# TOBE domain-containing protein: nanobody mutation notes

The target is a TOBE domain-containing protein from Paenibacillaceae.

Target sequence: MGSYNVLSRMDALKLFGKVDGAAQSFAIRPESVVLLKESAESLGTDRRIAAGMIRSVSILGNVIRYGVEAAGVRLTIDALNDGRTLPLAERSLVLLALDESQLLQLEKEGA

Starting nanobody, numbered sequentially from its first residue: QVQLQESGGGLVQPGGSLRLSCAASGTNFEKYPSGWYRQAPGKERELVASINSDDDKEYAESVEGRFTISRDNVKNTLYLQMNSLKPEDTAMYYCRDVRDFSWGQGTQVTVSS

Every structure and outcome on this page is a structure prediction model's view of the interface, not a laboratory measurement.

## 1. S53F/R96G

The mutant S53F/R96G scored far below the starting design, which stayed on as the reference. S53, in CDR2, had no steady contact with the target. R96, in CDR3, packed against target E38 and its side chain hydrogen-bonded to that residue's backbone. Glycine has no side chain to do either, which probably contributed to the model losing a dependable placement for the binder.

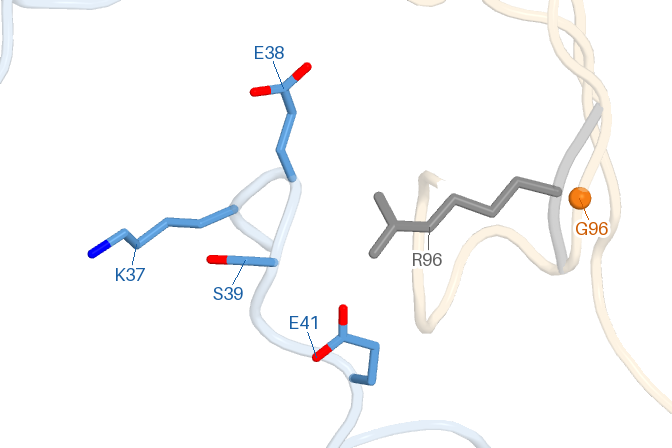
R96G in CDR3, with the old side chain in gray, the new one in orange and target residues, including E38, in blue; the mutant is laid onto the earlier pose. Only one of the repeated predictions is pictured each time, with dashes for its possible hydrogen bonds; a bond that most other predictions lack is treated as absent in the text.

## 2. P33M/E58A

P33M/E58A was more likely to bind than the reference, by the model, and replaced it. In CDR1, P33 had packed on target I49; M33 kept that contact and added L95. In CDR2, E58 had packed on target A51, while A58 made only light contact with A51 and L93. Both mutations plausibly suit a nonpolar surface, one by adding a flexible hydrophobic chain and the other by removing a charge. They were made together, so the credit can't be divided.

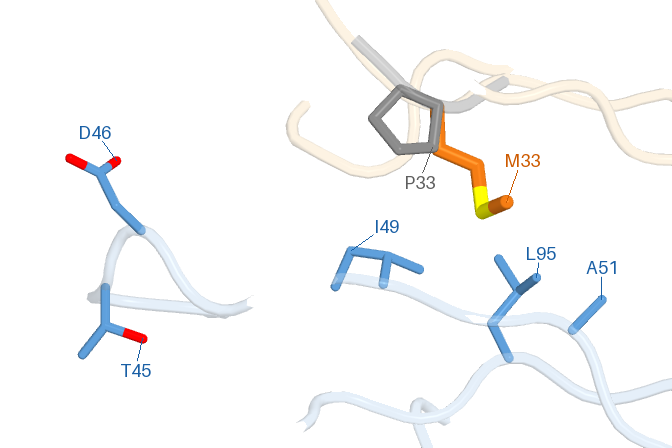
P33M in CDR1, shown with target residues including I49 and L95.

## 3. S50Q/R96Y

Together, S50Q and R96Y were predicted to be severely damaging, and the reference was kept. S50, in CDR2, lightly touched target A51 and L95; R96 now lay lightly against K37, E38 and A40. The model found no reliable position for the mutant. One likely factor is that tyrosine lacks arginine's positive charge, which sat close to the acidic E38.

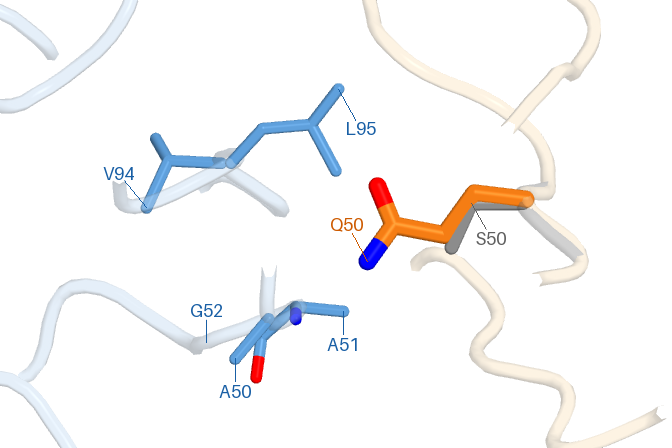
S50Q in CDR2, laid onto the earlier pose, with target residues including A51 and L95.

## 4. M33N/Y59R/R99L

The predicted effect of M33N/Y59R/R99L was strongly negative, so the reference did not change. M33 had packed on target I49 and L95. Y59, in CDR2, grazed M53 and L93, and R99, in CDR3, grazed L43. None of these contacts could be traced in the mutant, whose placement was uncertain. Polar asparagine is probably a poor match for the nonpolar pair I49 and L95, though the other two mutations may share the blame.

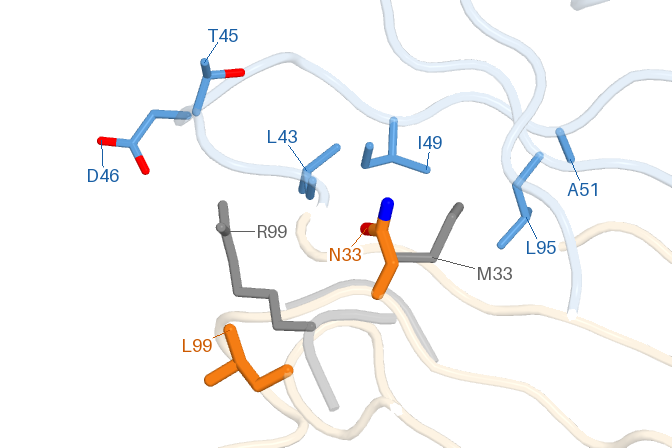
M33N and R99L, laid onto the earlier pose, with target residues including L43, I49 and L95.

## 5. D54Q/A58S

D54Q/A58S was much less likely to bind than the reference, by the model, and was dropped. Both positions are in CDR2: D54 lightly touched target R48, and A58 lightly touched A51 and L93. Glutamine gives up the negative charge facing R48, which may have mattered. Still, such slight contacts don't fully explain why the whole predicted placement became unreliable.

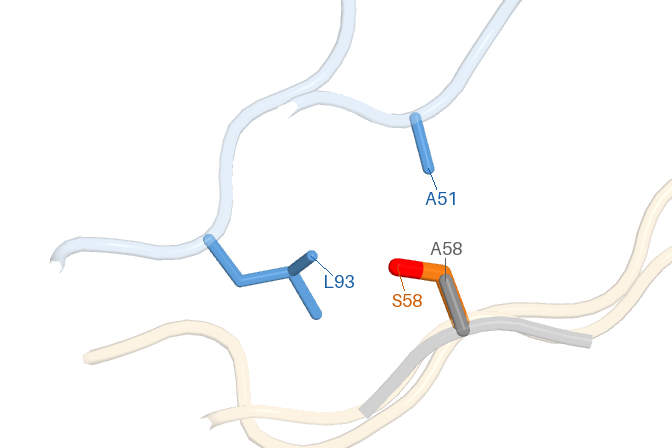
A58S in CDR2, laid onto the earlier pose, with target residues A51 and L93.

## 6. D56Y/R99S/F101Y

This mutant, D56Y/R99S/F101Y, scored below the reference, though its binding pose remained readable. The reference stayed in place. In CDR2, D56 had brushed target R48, whereas Y56 packed on A71. In CDR3, S99 exchanged a light touch on L43 for packing on T45, and Y101 kept E41 but lost F101's contacts with A40 and S42. The framework residue W103 also came away from E38. The new contacts apparently did not make up for those lost.

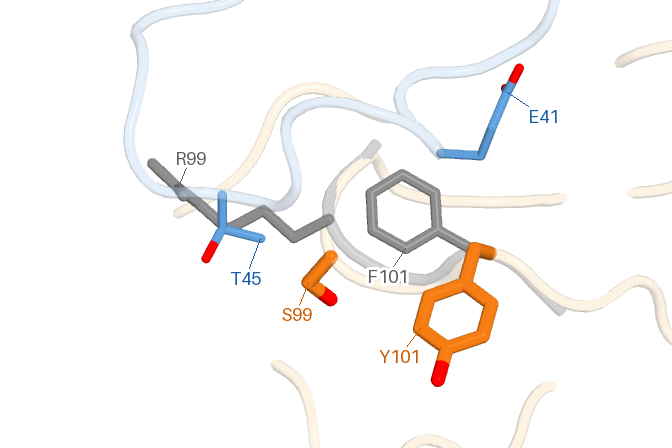
F101Y and R99S in CDR3, with the old binder laid onto the new pose and target residues E41 and T45.

## 7. S50G/Y59F/F101M

With S50G/Y59F/F101M, the predicted effect was again strongly negative, and the reference held. F101 had packed on target A40, E41 and S42, while S50 and Y59 made only light contacts, with A51 and L95 and with M53 and L93. The mutant had no trustworthy pose. The contacts don't single out a cause: methionine is nonpolar, like phenylalanine, and the other two positions contributed little.

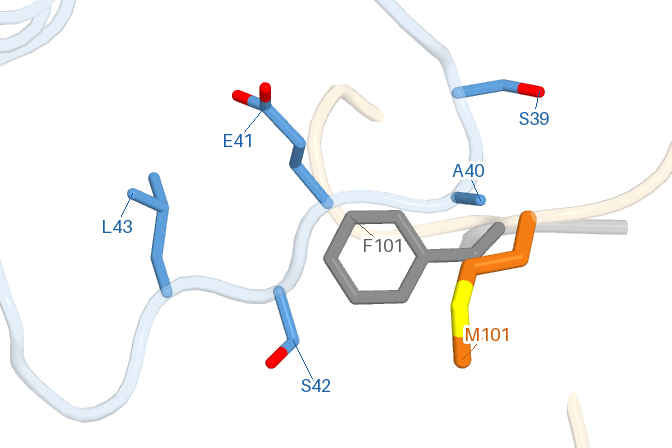
F101M in CDR3, with target residues including A40, E41 and S42.

## 8. M33S/D56E/F101L

M33S/D56E/F101L was predicted to be highly damaging, leaving the reference as it was. M33 had packed on target I49 and L95, F101 on A40, E41 and S42, and D56 had touched R48 lightly. All of this became unresolved. Serine is small and polar, so it probably could not replace methionine's hydrophobic contact; D56E at least preserved the negative charge.

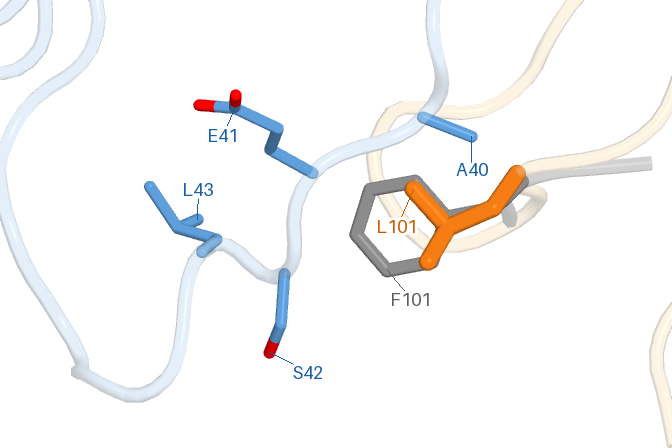
F101L in CDR3, laid onto the earlier pose, with target residues including A40, E41 and S42.

## 9. M33I/D56I/F101N

By the model, the mutant M33I/D56I/F101N was far less likely to bind, and the reference was retained. It altered the same three positions as the previous mutant, and again no dependable placement emerged. Isoleucine at 33 is still hydrophobic, so polarity cannot be the objection there. At 56, isoleucine removed a negative charge near target R48, a possible contributor that this trio does not isolate.

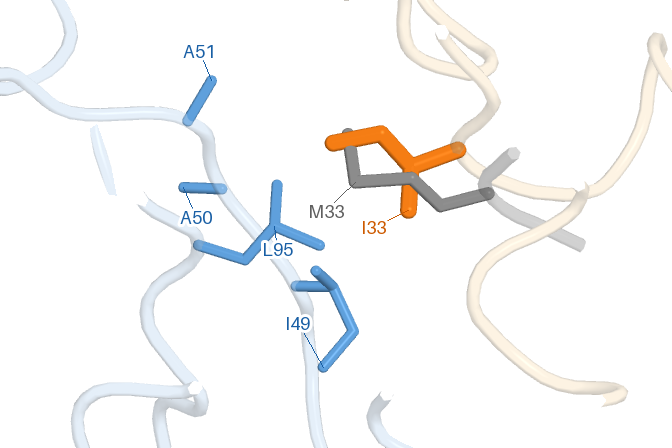
M33I in CDR1, with target residues including I49, A50 and L95.

## 10. M33F/S50F/A58L

M33F/S50F/A58L scored far below the reference, which remained unchanged. The three positions face neighboring parts of the target: M33 packed on I49 and L95, S50 touched A51 and L95, and A58 touched A51 and L93. All three replacements are bulkier, and crowding is a reasonable inference for the lost placement. Hydrophobic character alone was evidently not enough.

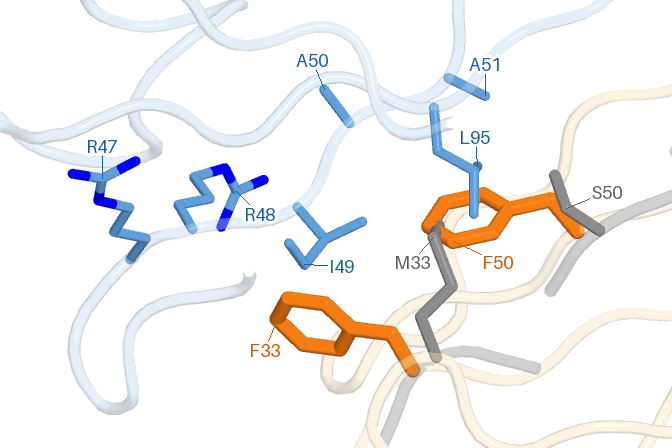
S50F and M33F, with target residues including I49, A51 and L95.

## 11. S50G/A58K/F101L

The model judged S50G/A58K/F101L severely damaging, so the reference stood. S50 and A58 had rested lightly on the target's A51, L93 and L95, and F101 had packed on A40, E41 and S42. The mutant's position could not be settled. A long, charged lysine is probably unwelcome beside nonpolar A51 and L93, but the three effects cannot be separated.

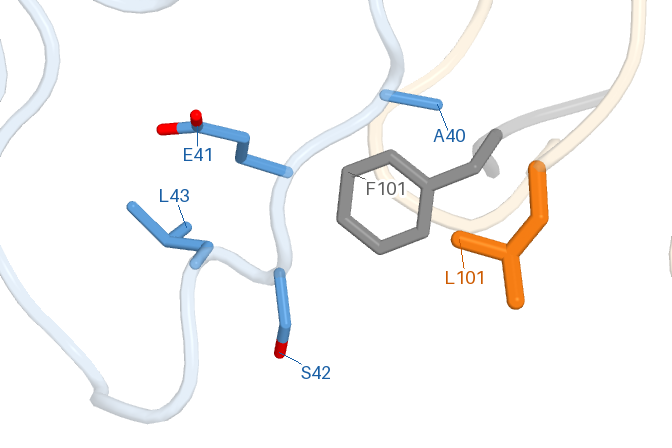
F101L in CDR3, laid onto the earlier pose, with target residues including A40, E41 and S42.

## 12. D54E/R99K/F101N

D54E/R99K/F101N was predicted to be advantageous, and this mutant became the reference. E54 formed a salt bridge with target R48, which D54 had only grazed; glutamate's extra length, with the same charge, likely helped. K99 had no steady contact, and N101 gave up F101's packing on A40, E41 and S42 for a light touch on S39. The salt bridge is the clearest gain, but no mutant tested it alone.

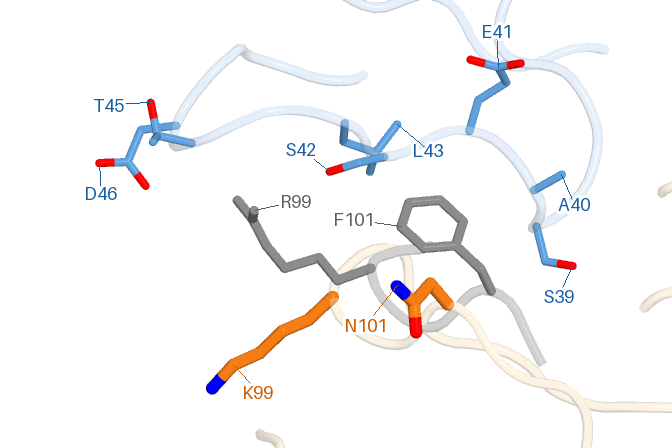
F101N and R99K in CDR3, with target residues including S39, E41 and L43.

## 13. Y32G/N52D/D100W

Y32G/N52D/D100W scored above the reference and took its place. None of the three original residues, in CDR1, CDR2 and CDR3 respectively, held a steady contact with the target. Afterwards G32 and D52 still had none, and W100 only skimmed S42. These contacts don't account for the predicted gain, nor do they show which mutation brought it.

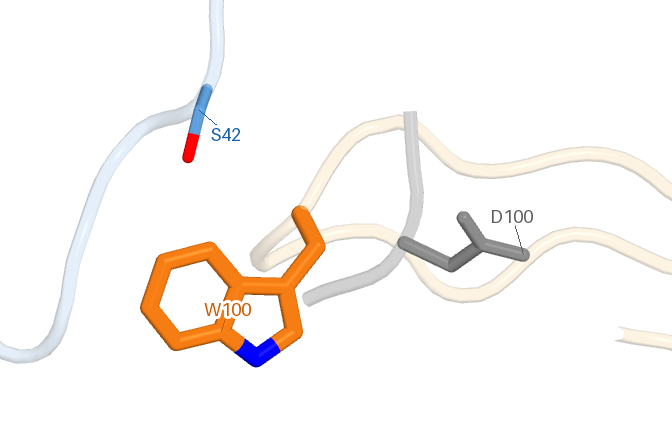
D100W in CDR3, with target residue S42.

## 14. R96Y/K99N

The double mutant R96Y/K99N was far less likely to bind, by the model, so the reference stayed. There, R96's side chain hydrogen-bonded to the backbone of target K37, and K99's own backbone bonded to S42 and to the backbone of L43. Y96 instead bonded to and packed on S39, while N99 held nothing steadily. R45's packing on E38, E54's salt bridge with R48 and V98's packing on L95 also disappeared. Losses this widespread suggest that the binder as a whole sat differently.

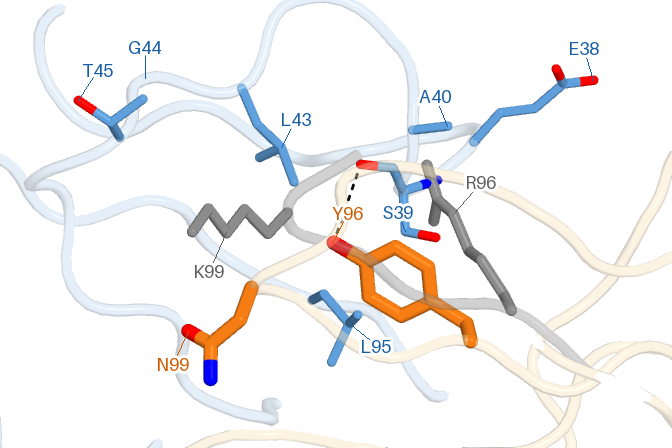
R96Y and K99N in CDR3, with target residues including E38, S39 and L43.

## 15. R96Q/K99S

R96Q/K99S had a strongly negative predicted effect and did not displace the reference. Q96 made only light contact with target E38 and S39, and S99 lost the backbone bonds K99 had made. N101's side-chain bonds to the backbones of E38 and A40 vanished too, while E61 gained packing on M53. Glutamine is shorter than arginine and uncharged, which may be why it did not replace R96's bond.

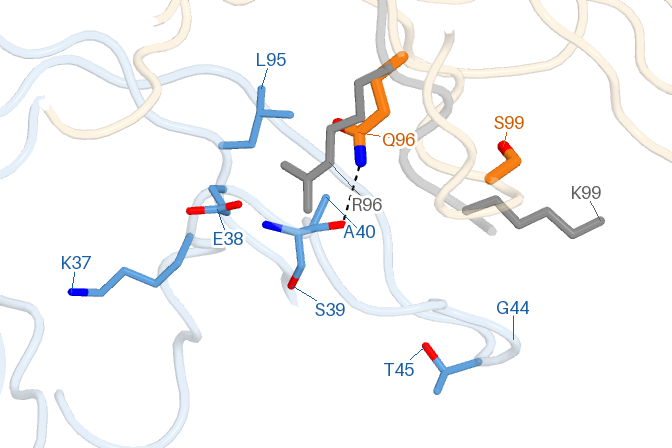
K99S and R96Q in CDR3, with target residues including K37, E38 and A40.

## 16. S50K/E54T

S50K/E54T was predicted to be very damaging, and the reference was unaffected. K50 actually packed more firmly than S50 on target A51 and L95. T54, however, lost the salt bridge with R48, as expected for an uncharged side chain. M33's contact with A50, E61's packing on R91 and V98's contact with I49 went as well. More contact at one position did not offset losses elsewhere.

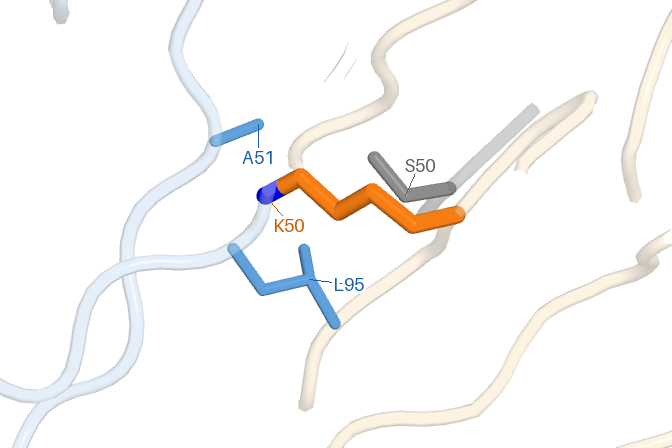
S50K in CDR2, with target residues A51 and L95.

## 17. E54Y/A58V/K99R

E54Y/A58V/K99R scored far below the reference, which was kept. E54 had bridged to target R48, A58 had packed on L93, and K99's backbone had bonded to S42 and L43. No reliable pose remained. Tyrosine cannot supply the negative charge that paired with R48, a likely part of the loss. K99R is harder to blame, since it kept the positive charge and the lost bonds had come from the backbone.

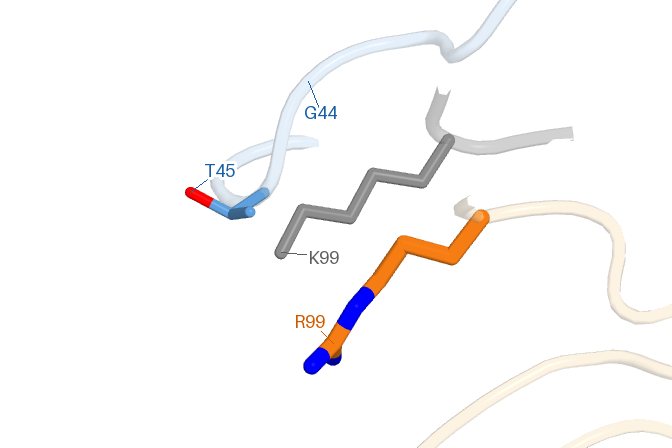
K99R in CDR3, with target residues G44 and T45.

## Best design

The best design overall was the mutant from trial 13, predicted to be far better than the starting nanobody. It combined Y32G, P33M, N52D, D54E, E58A, R99K, D100W and F101N.

Final sequence: QVQLQESGGGLVQPGGSLRLSCAASGTNFEKGMSGWYRQAPGKERELVASIDSEDDKAYAESVEGRFTISRDNVKNTLYLQMNSLKPEDTAMYYCRDVKWNSWGQGTQVTVSS

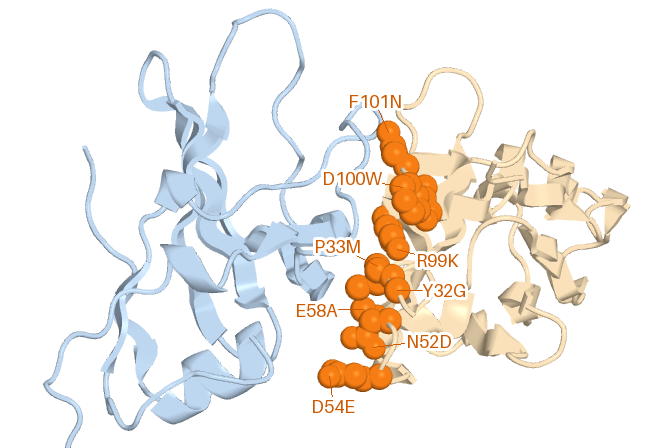
The whole final complex, with the target in pale blue, the binder in pale orange and the side chains that differ from the start as orange spheres.

## What this target wants from a binder

The predictions favor a flexible hydrophobic residue at 33, where M33 packed on target I49, A50 and L95. Asparagine, serine, isoleucine and phenylalanine all appeared in much poorer mutants, always alongside other mutations. Next to it, small residues were favored: S50, and A58 against L93. Larger or charged replacements at either position accompanied heavy predicted losses, as did S50G and A58S.

Position 54 calls for a negative charge, preferably glutamate, to pair with R48. Glutamine, threonine and tyrosine there all coincided with large losses. D56 is best left alone, since no replacement came out ahead.

In CDR3, the model favored R96, whose side chain bonded to the backbone of K37; glycine, tyrosine and glutamine all coincided with sharp declines. K99 and N101 belonged to the best design, bonding to the E38–L43 stretch, but N101 also appeared in a poor mutant, so its benefit depends on context or partners.

Some apparent anchors were never mutated: R45 paired with E38, E61 with R55 and R91, L47 and V98 on the hydrophobic strands, and W103 on E38. Keeping them is the cautious choice. Above all, the predictions advise against trading charge pairs for neutral residues, or crowding the nonpolar patch simply to gain contact.